Mutating a minibinder against an Archaeoglobus fulgidus protein

The target is the dinitrogenase iron-molybdenum cofactor biosynthesis domain-containing protein from Archaeoglobus fulgidus.

Target sequence: MRVAMPILDQKDGLRVAPHFGKARRFYILDLESGKSSVVEIPEAEKGRGRMIAEILREKGVSVVVCRNIGEGALERLKEAGIEVRKTDKSNPDDAVEDLRV

Starting binder: SDKQIESMLKQWIKSVEEEIKNNKKATKKQRKVYREILRAVKSILRKFRRKGAKAIKKDLKKLKKYVKKNAKYLNNNEEYVAWAEAILDDAN

The two are predicted to dock like this:
């Protein structure tokens, strides 16, 4: 299972970005292997949620964990077969722990 | 939507409060800048509740400029810019 989170680089490390659609980078974690990567999202004025959903689908992502997401982007992820889970955590490791119930 | 804007403003307030609480080594200037941001987001939330999304656009743009101007005093300035931008997009 591969999990994606929108991220920001901060002085104190990686943070879960406030909003899915505005994120420039995604952290992708394979929960079985522990292998991770970072994907950069090209700039786009229009259709950004669709573009992100397509990139994440191509990367084999099955779950997105995010703090906030717009209705259009949510629909694009569902159409791509990607489940969306909300988190109130800003720390990516803590946000992943929410998936483990 | 109006519910999403309110939720994001509340989340932003919580983020600033956690930073103030957890940053025990903050300088006097850093604490002042964080307190100013907290005050501003709380004021924006109150104005949003009273007057709606369009009324807070100028305030959000002003706060974004303040965050950028004071970036050197903030550990998480990019997150605060991202909050302002996300709320501005939703307010349109």
């Amino acid at each position: 299972m591969r999990v994606a989170m929108p991220i920001l680089d901060q002085k104190d490390g990686l943070r879960v970005a406030p909003h899915f659609g505005k994120a420039r980078r995604f952290y992708i974690l394979d929960l079985e292997s522990g292998k991770s990567s970072v994907v950069e999202i090209p700039e786009a004025e229009k259709g950004r949620g669709r573009m992100i959903a397509e990139i994440l689908r191509e990367k084999g992502v099955s779950v997105v964990v995010c703090r906030n997401i717009g209705e259009g982007a949510l629909e694009r992820l569902k159409e791509a077969g990607i489940e969306v889970r909300k988190t109130d955590k800003s720390n990516p490791d803590d946000a992943v722990e929410d998936l483990r119930v | 939507s109006d519910k999403q804007i309110e939720s994001m403003l509340k989340q932003w307030i919580k983020s600033v409060e956690e930073e103030i609480k957890n940053n025990k080594k903050a300088t006097k200037k850093q604490r002042k800048v964080y307190r100013e941001i907290l005050r501003a987001v709380k004021s924006i939330l109150r104005k949003f509740r009273r007057k709606g999304a369009k009324a807070i656009k100028k305030d959000l743009k002003k706060l974004k400029k303040y965050v950028k101007k004071n970036a050197k005093y903030l550990n998480n300035n990019e997150e605060y810019v991202a909050w302002a931008e996300a709320i501005l997009d939703d307010a349109n």

Every structure and outcome here comes from computer prediction, with no binding measured.

Trial 1 is L74Q, in a binder loop where the leucine's backbone hydrogen bonds to target K11. Predicted affinity turns out lower, so the starting design remains the baseline. Q74 only grazes K11, and binder A71 also loses its backbone bond to that lysine. The leucine probably helps hold the loop in position.

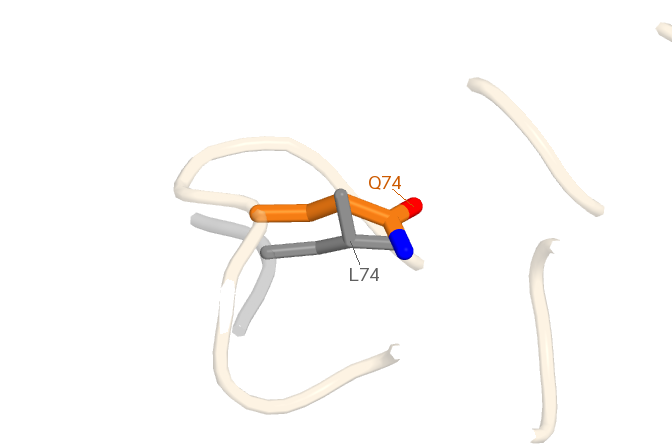
L74Q, with no target residue near enough to draw; close-ups show the old side chain in gray, the new in orange and target residues in blue. Here and below, any dashes link polar atoms that lie close in one sampled model; a bond that most other predictions lack is treated as absent in the text.

Trial 2 is N75M, next along the loop, where the asparagine only brushes target Q10, K11 and D12. The predicted change in binding is an increase, and this becomes the baseline. M75 lies against K11 and D12 and makes a backbone-to-backbone hydrogen bond with K11, while binder N76 and N77 gain contacts with Q10. A long nonpolar side chain seems to seat the two loops together.

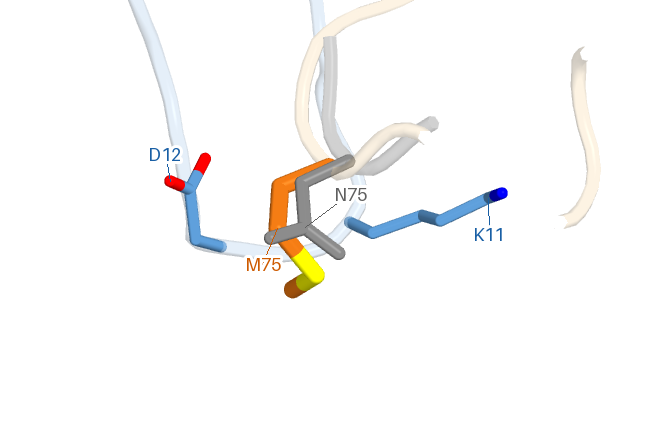
N75M with target K11 and D12.

Trial 3, E19G, removes a helix 1 glutamate that forms a salt bridge with target R15 but sits near the like-charged target D12. With it in place, the modelled binder underperforms the baseline. Glycine makes no lasting contact, and binder N76 and N77 lose their hold on the target too. Losing the bridge likely outweighs any relief from repulsion, and glycine may also loosen the helix.

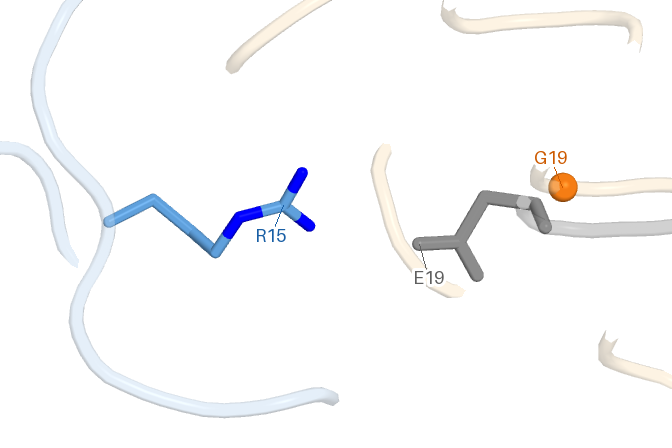
E19G with target R15.

Trial 4 is N76W, at a loop residue resting against target Q10 and R15. The prediction is that it reduces binding. Tryptophan keeps both contacts and adds target D12, but binder E19 loses its salt bridge, and M75 exchanges its backbone bond to target K11 for one to Q10. The ring apparently crowds its neighbours out of place.

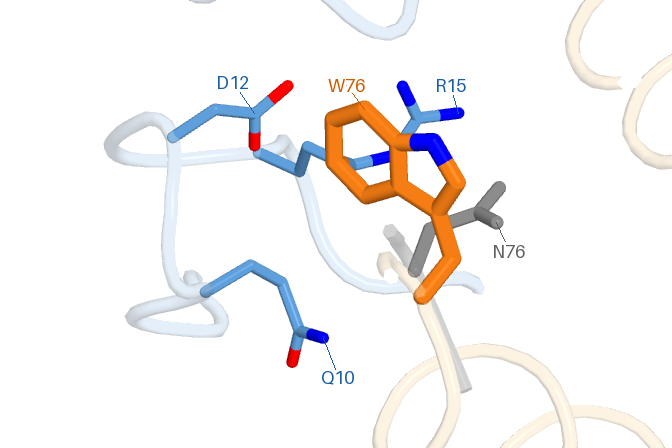
N76W with target Q10, D12 and R15.

Trial 5, M75E, replaces the methionine lying along target K11 and D12. Predicted affinity comes out far lower. The backbone bond to K11 survives, but the packing against both residues goes, as does binder N76's contact with target R15. Glutamate presumably suffers both from having less nonpolar surface and from bringing negative charge toward D12.

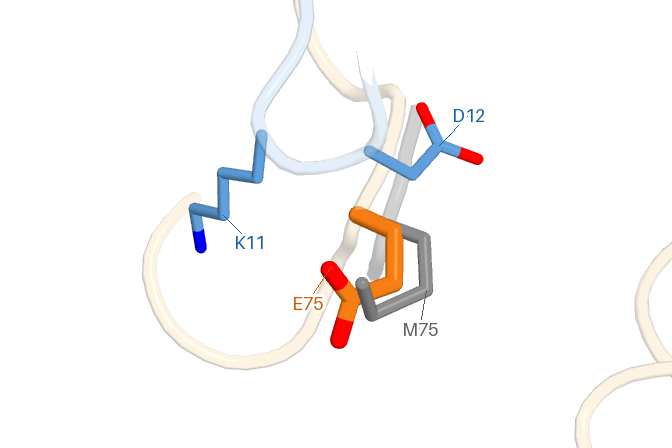
M75E with target K11 and D12.

Trial 6, E19D, shortens the acid that pairs with target R15 near D12. Computed binding increases, and the mutation joins M75 in the baseline. Aspartate keeps the salt bridge without the close approach to D12, and binder S15 gains a hydrogen bond to target R67. Taken with the glycine result, this suggests that the charge is useful and works best on a shorter side chain.

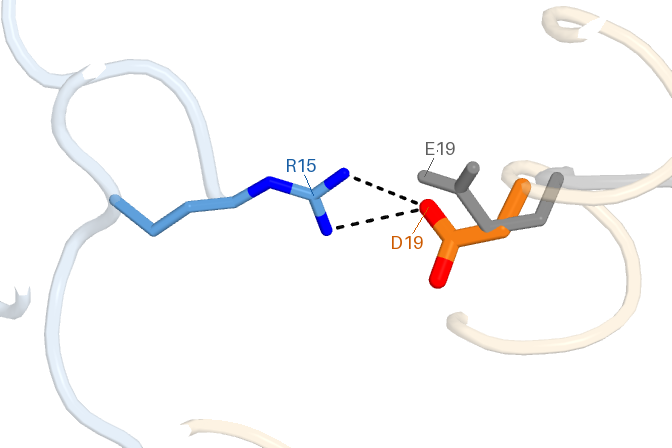
E19D with target R15.

Trial 7 is A82M, in helix 4, where alanine touches only target P18. The mutant is predicted to outbind the baseline and replaces it. Methionine reaches target L8, A17, P18 and K22, and binder E85 now leans on K22 as well. The flexible side chain likely fills a largely nonpolar space that alanine leaves open.

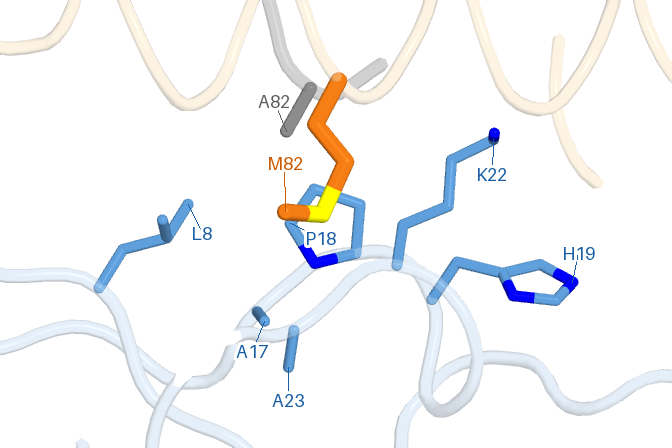
A82M with target L8, A17, P18, H19, K22 and A23.

Trial 8, S15T, alters the helix 1 serine that hydrogen bonds to target R67. The prediction shows essentially no effect on binding, so serine stays. Threonine makes the same bond, and binder W83 picks up contact with R67. Either hydroxyl side chain seems to serve.

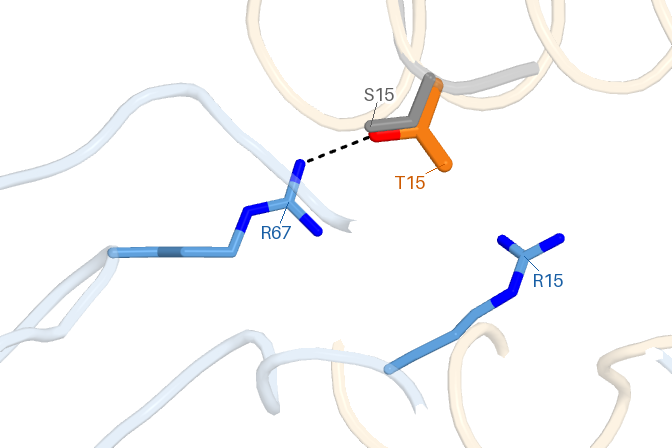
S15T with target R15 and R67.

Trial 9 is E78N, in helix 4, where glutamate hydrogen bonds to target Q10 through both backbone and side chain. Affinity is predicted to be lower. Asparagine turns to target L8 and the backbone of D9 instead. Binder N76 and N77 also let go of Q10, and E85 of target K22. The glutamate may anchor this whole stretch to Q10.

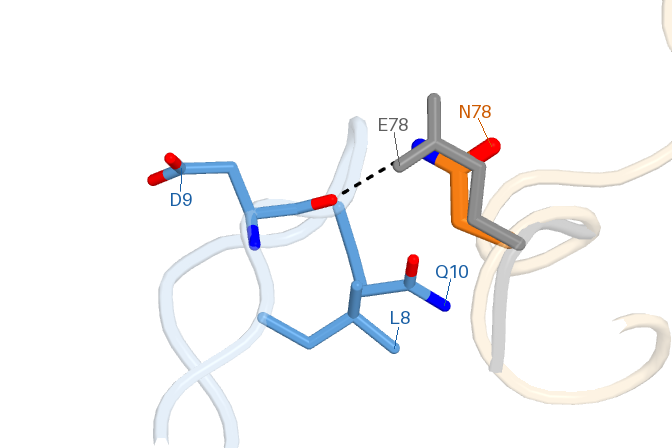
E78N with target L8, D9 and Q10.

Trial 10, E85L, changes a helix 4 residue lying against target K22. There is no real change in predicted binding, and the baseline stands. Leucine touches K22 just as glutamate does, suggesting that this contact depends little on charge.

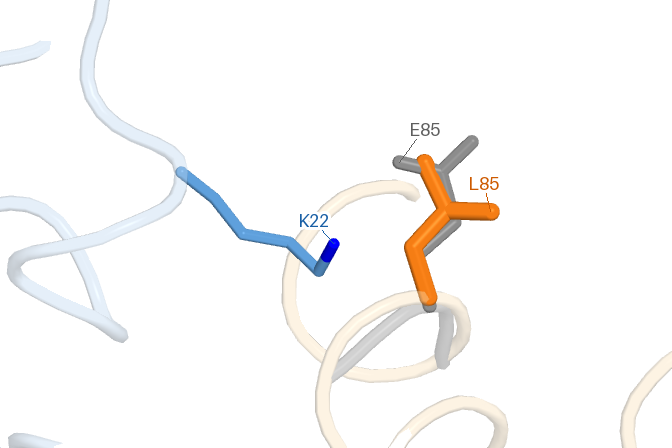
E85L with target K22.

Trial 11 is Q11R, where the helix 1 glutamine hydrogen bonds to target N68. The modelled binder roughly matches the baseline, so Q11 is kept. Arginine retains that bond, adds one to the backbone of target R67 and forms a salt bridge with target D88. It also approaches the positive target K86, which may cancel the gains.

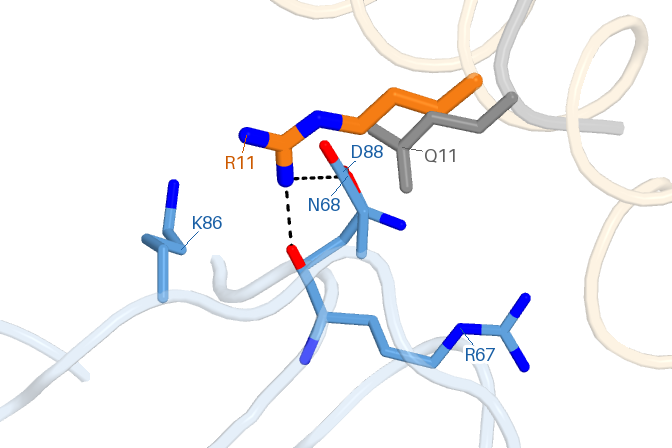
Q11R with target R67, N68, K86 and D88.

Trial 12, Q4W, sits early in helix 1, where glutamine has only fleeting contact with target I69 in the baseline. It does little to predicted binding and is not carried forward. Tryptophan merely skims target E71, although binder K3 gains a salt bridge with that residue. The position is probably too peripheral for a large ring to help.

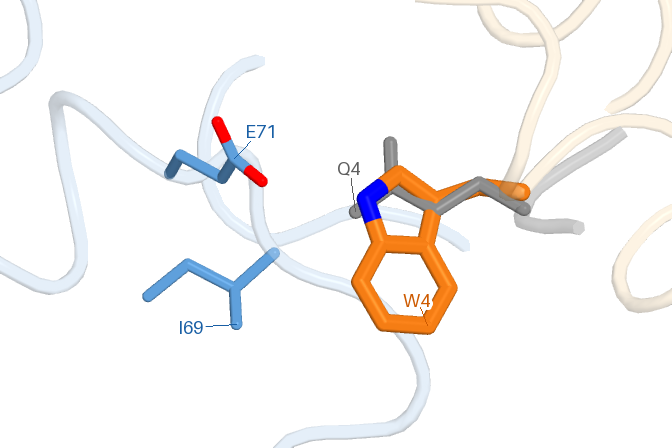
Q4W with target I69 and E71.

Trial 13 is W83Y, changing the helix 4 ring that rests on target P18. Computed affinity turns out lower. Tyrosine still meets P18 and hydrogen bonds to target R67, and binder M82 reaches target H19, but binder S15 loses its own bond to R67. The new bond may come at the expense of a better arrangement around that arginine.

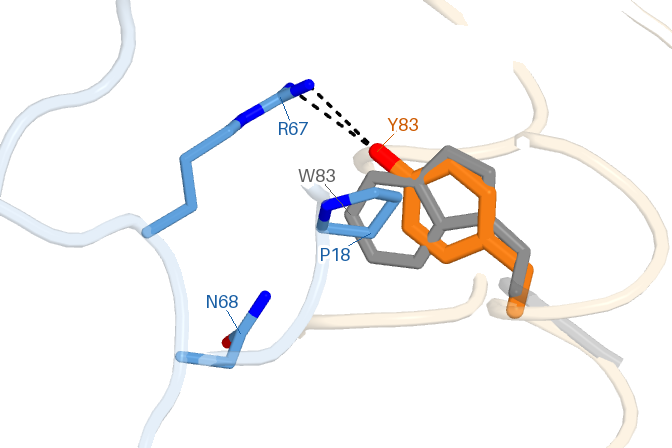
W83Y with target P18, R67 and N68.

Trial 14, K14N, removes the helix 1 lysine that forms a salt bridge with target D88. Predicted binding is about unchanged, and the baseline keeps its lysine. Asparagine has no stable contact with the target, so the bridge seems to contribute little, as is common for exposed charge pairs.

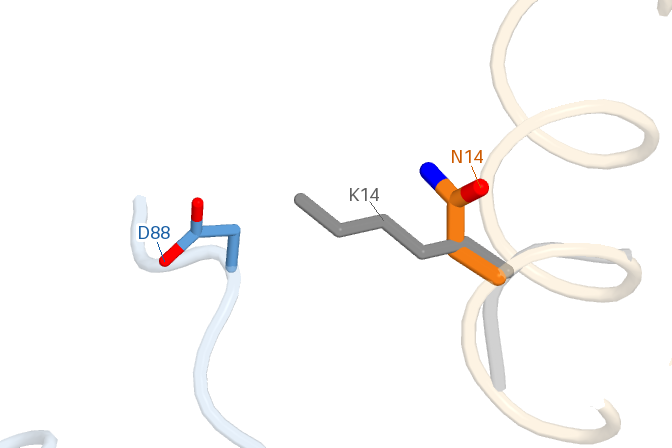
K14N with target D88.

Trial 15 is M8Y, at a helix 1 methionine nestled against target N68. With tyrosine there, the binder is expected to fall short of the baseline. The N68 contact remains, while contact with target H19 passes from binder A86 to M82. The stiffer ring may shift the helices, but the contacts do not clearly explain the loss.

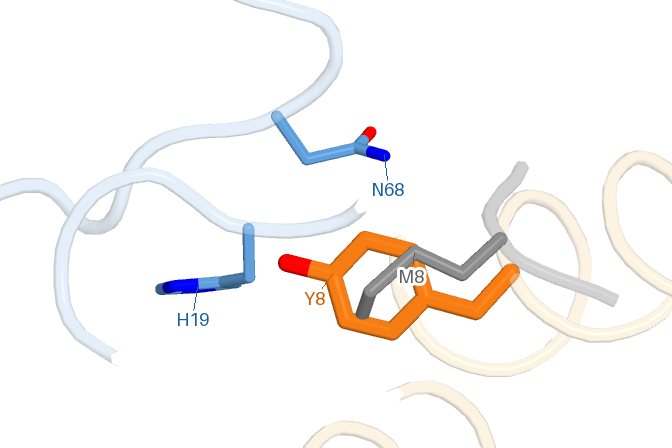
M8Y with target H19 and N68.

Trial 16, W83E, puts an acid in place of the tryptophan on target P18. This is predicted to weaken binding. Glutamate still touches P18 and forms a salt bridge with target R67, yet binder S15 loses its bond to R67, just as with tyrosine. Tryptophan's broad face probably suits the proline better while leaving R67 available to S15.

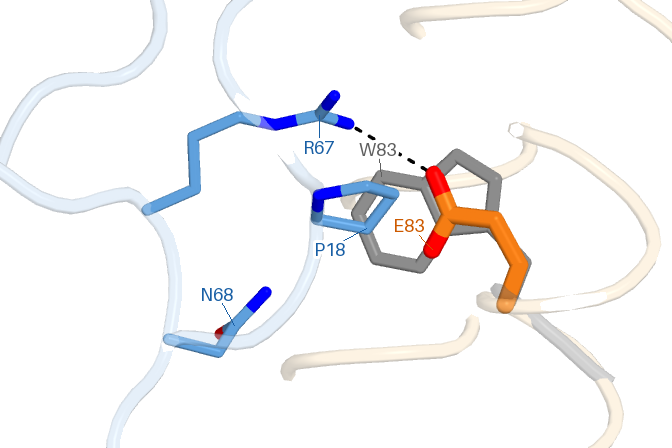
W83E with target P18, R67 and N68.

Trial 17, E78A, trims the glutamate that holds target Q10 by side chain and backbone. Modelled affinity is lower. Alanine touches only target L8. Binder E79 gains a bond to Q10, but N76 and N77 lose their contacts and D19 ends up near target D12. Both shorter replacements disrupt this stretch, which supports an anchoring role for E78.

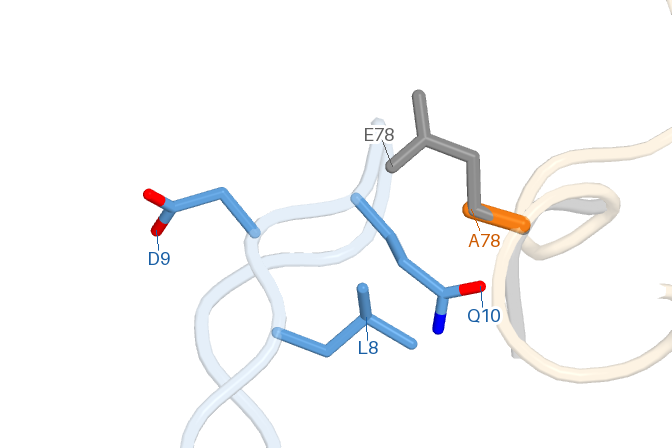
E78A with target L8, D9 and Q10.

Trial 18 is L74D, at the loop leucine whose backbone bonds to target K11. Computed binding decreases. Aspartate hardly contacts K11, despite the opposite charge. Binder N76 trades target Q10 and R15 for a bond to D12, E78 loses its backbone bond to Q10, and D19 nears D12. As with glutamine, a polar side chain seems unable to keep the loop in shape.

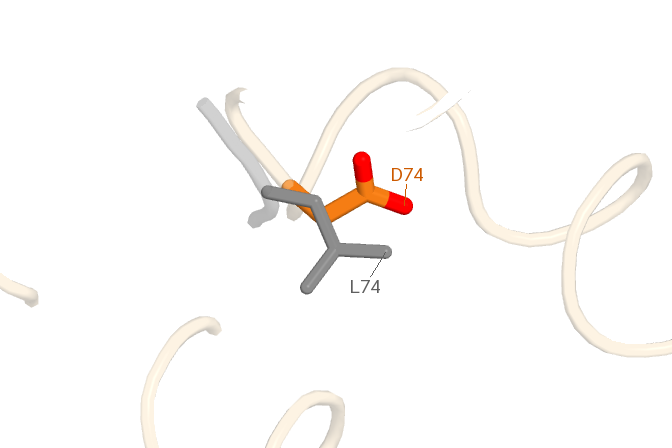
L74D, with no target residue near enough to draw.

Trial 19, A71T, changes a helix 3 residue whose backbone hydrogen bonds to target K11. The mutant is predicted to be on a par with the baseline, so alanine stays. Threonine keeps the bond, as one might expect for a contact made by the main chain.

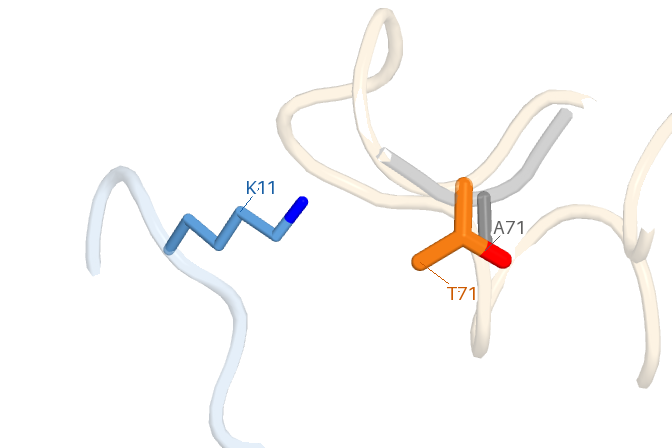
A71T with target K11.

The best design is the baseline from trial 7, carrying E19D, N75M and A82M. It is predicted to bind far better than the starting binder, with a confidently modelled interface.

Final binder: SDKQIESMLKQWIKSVEEDIKNNKKATKKQRKVYREILRAVKSILRKFRRKGAKAIKKDLKKLKKYVKKNAKYLMNNEEYVMWAEAILDDAN

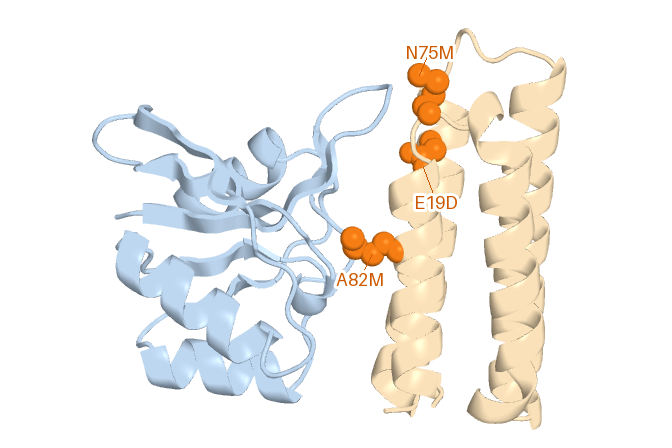
The final complex, with the target in pale blue, the binder in pale orange and the side chains that differ from the start as orange spheres.

The predictions favor a binder that grips the target's Q10 to D12 loop and covers the patch around P18. For the loop, they favor hydrophobic L74 and M75, a compact N76, and glutamate at 78 to bond with target Q10. For the patch, they favor methionine at 82 and tryptophan at 83. Target R15 is best met by a short acid at binder position 19, and target R67 pairs with serine or threonine at 15. Binder E79 bridges both arginines, though it is never mutated here.

The changes to avoid, by these predictions, are polar residues at binder 74, an acid at 75 above all, glycine at 19, bulky rings at 8 or 76, shorter side chains at 78, and tyrosine or glutamate at 83. Positions 4, 11, 14, 71 and 85 tolerate the mutations tried without gaining from them. A new polar contact offers little when it displaces existing ones.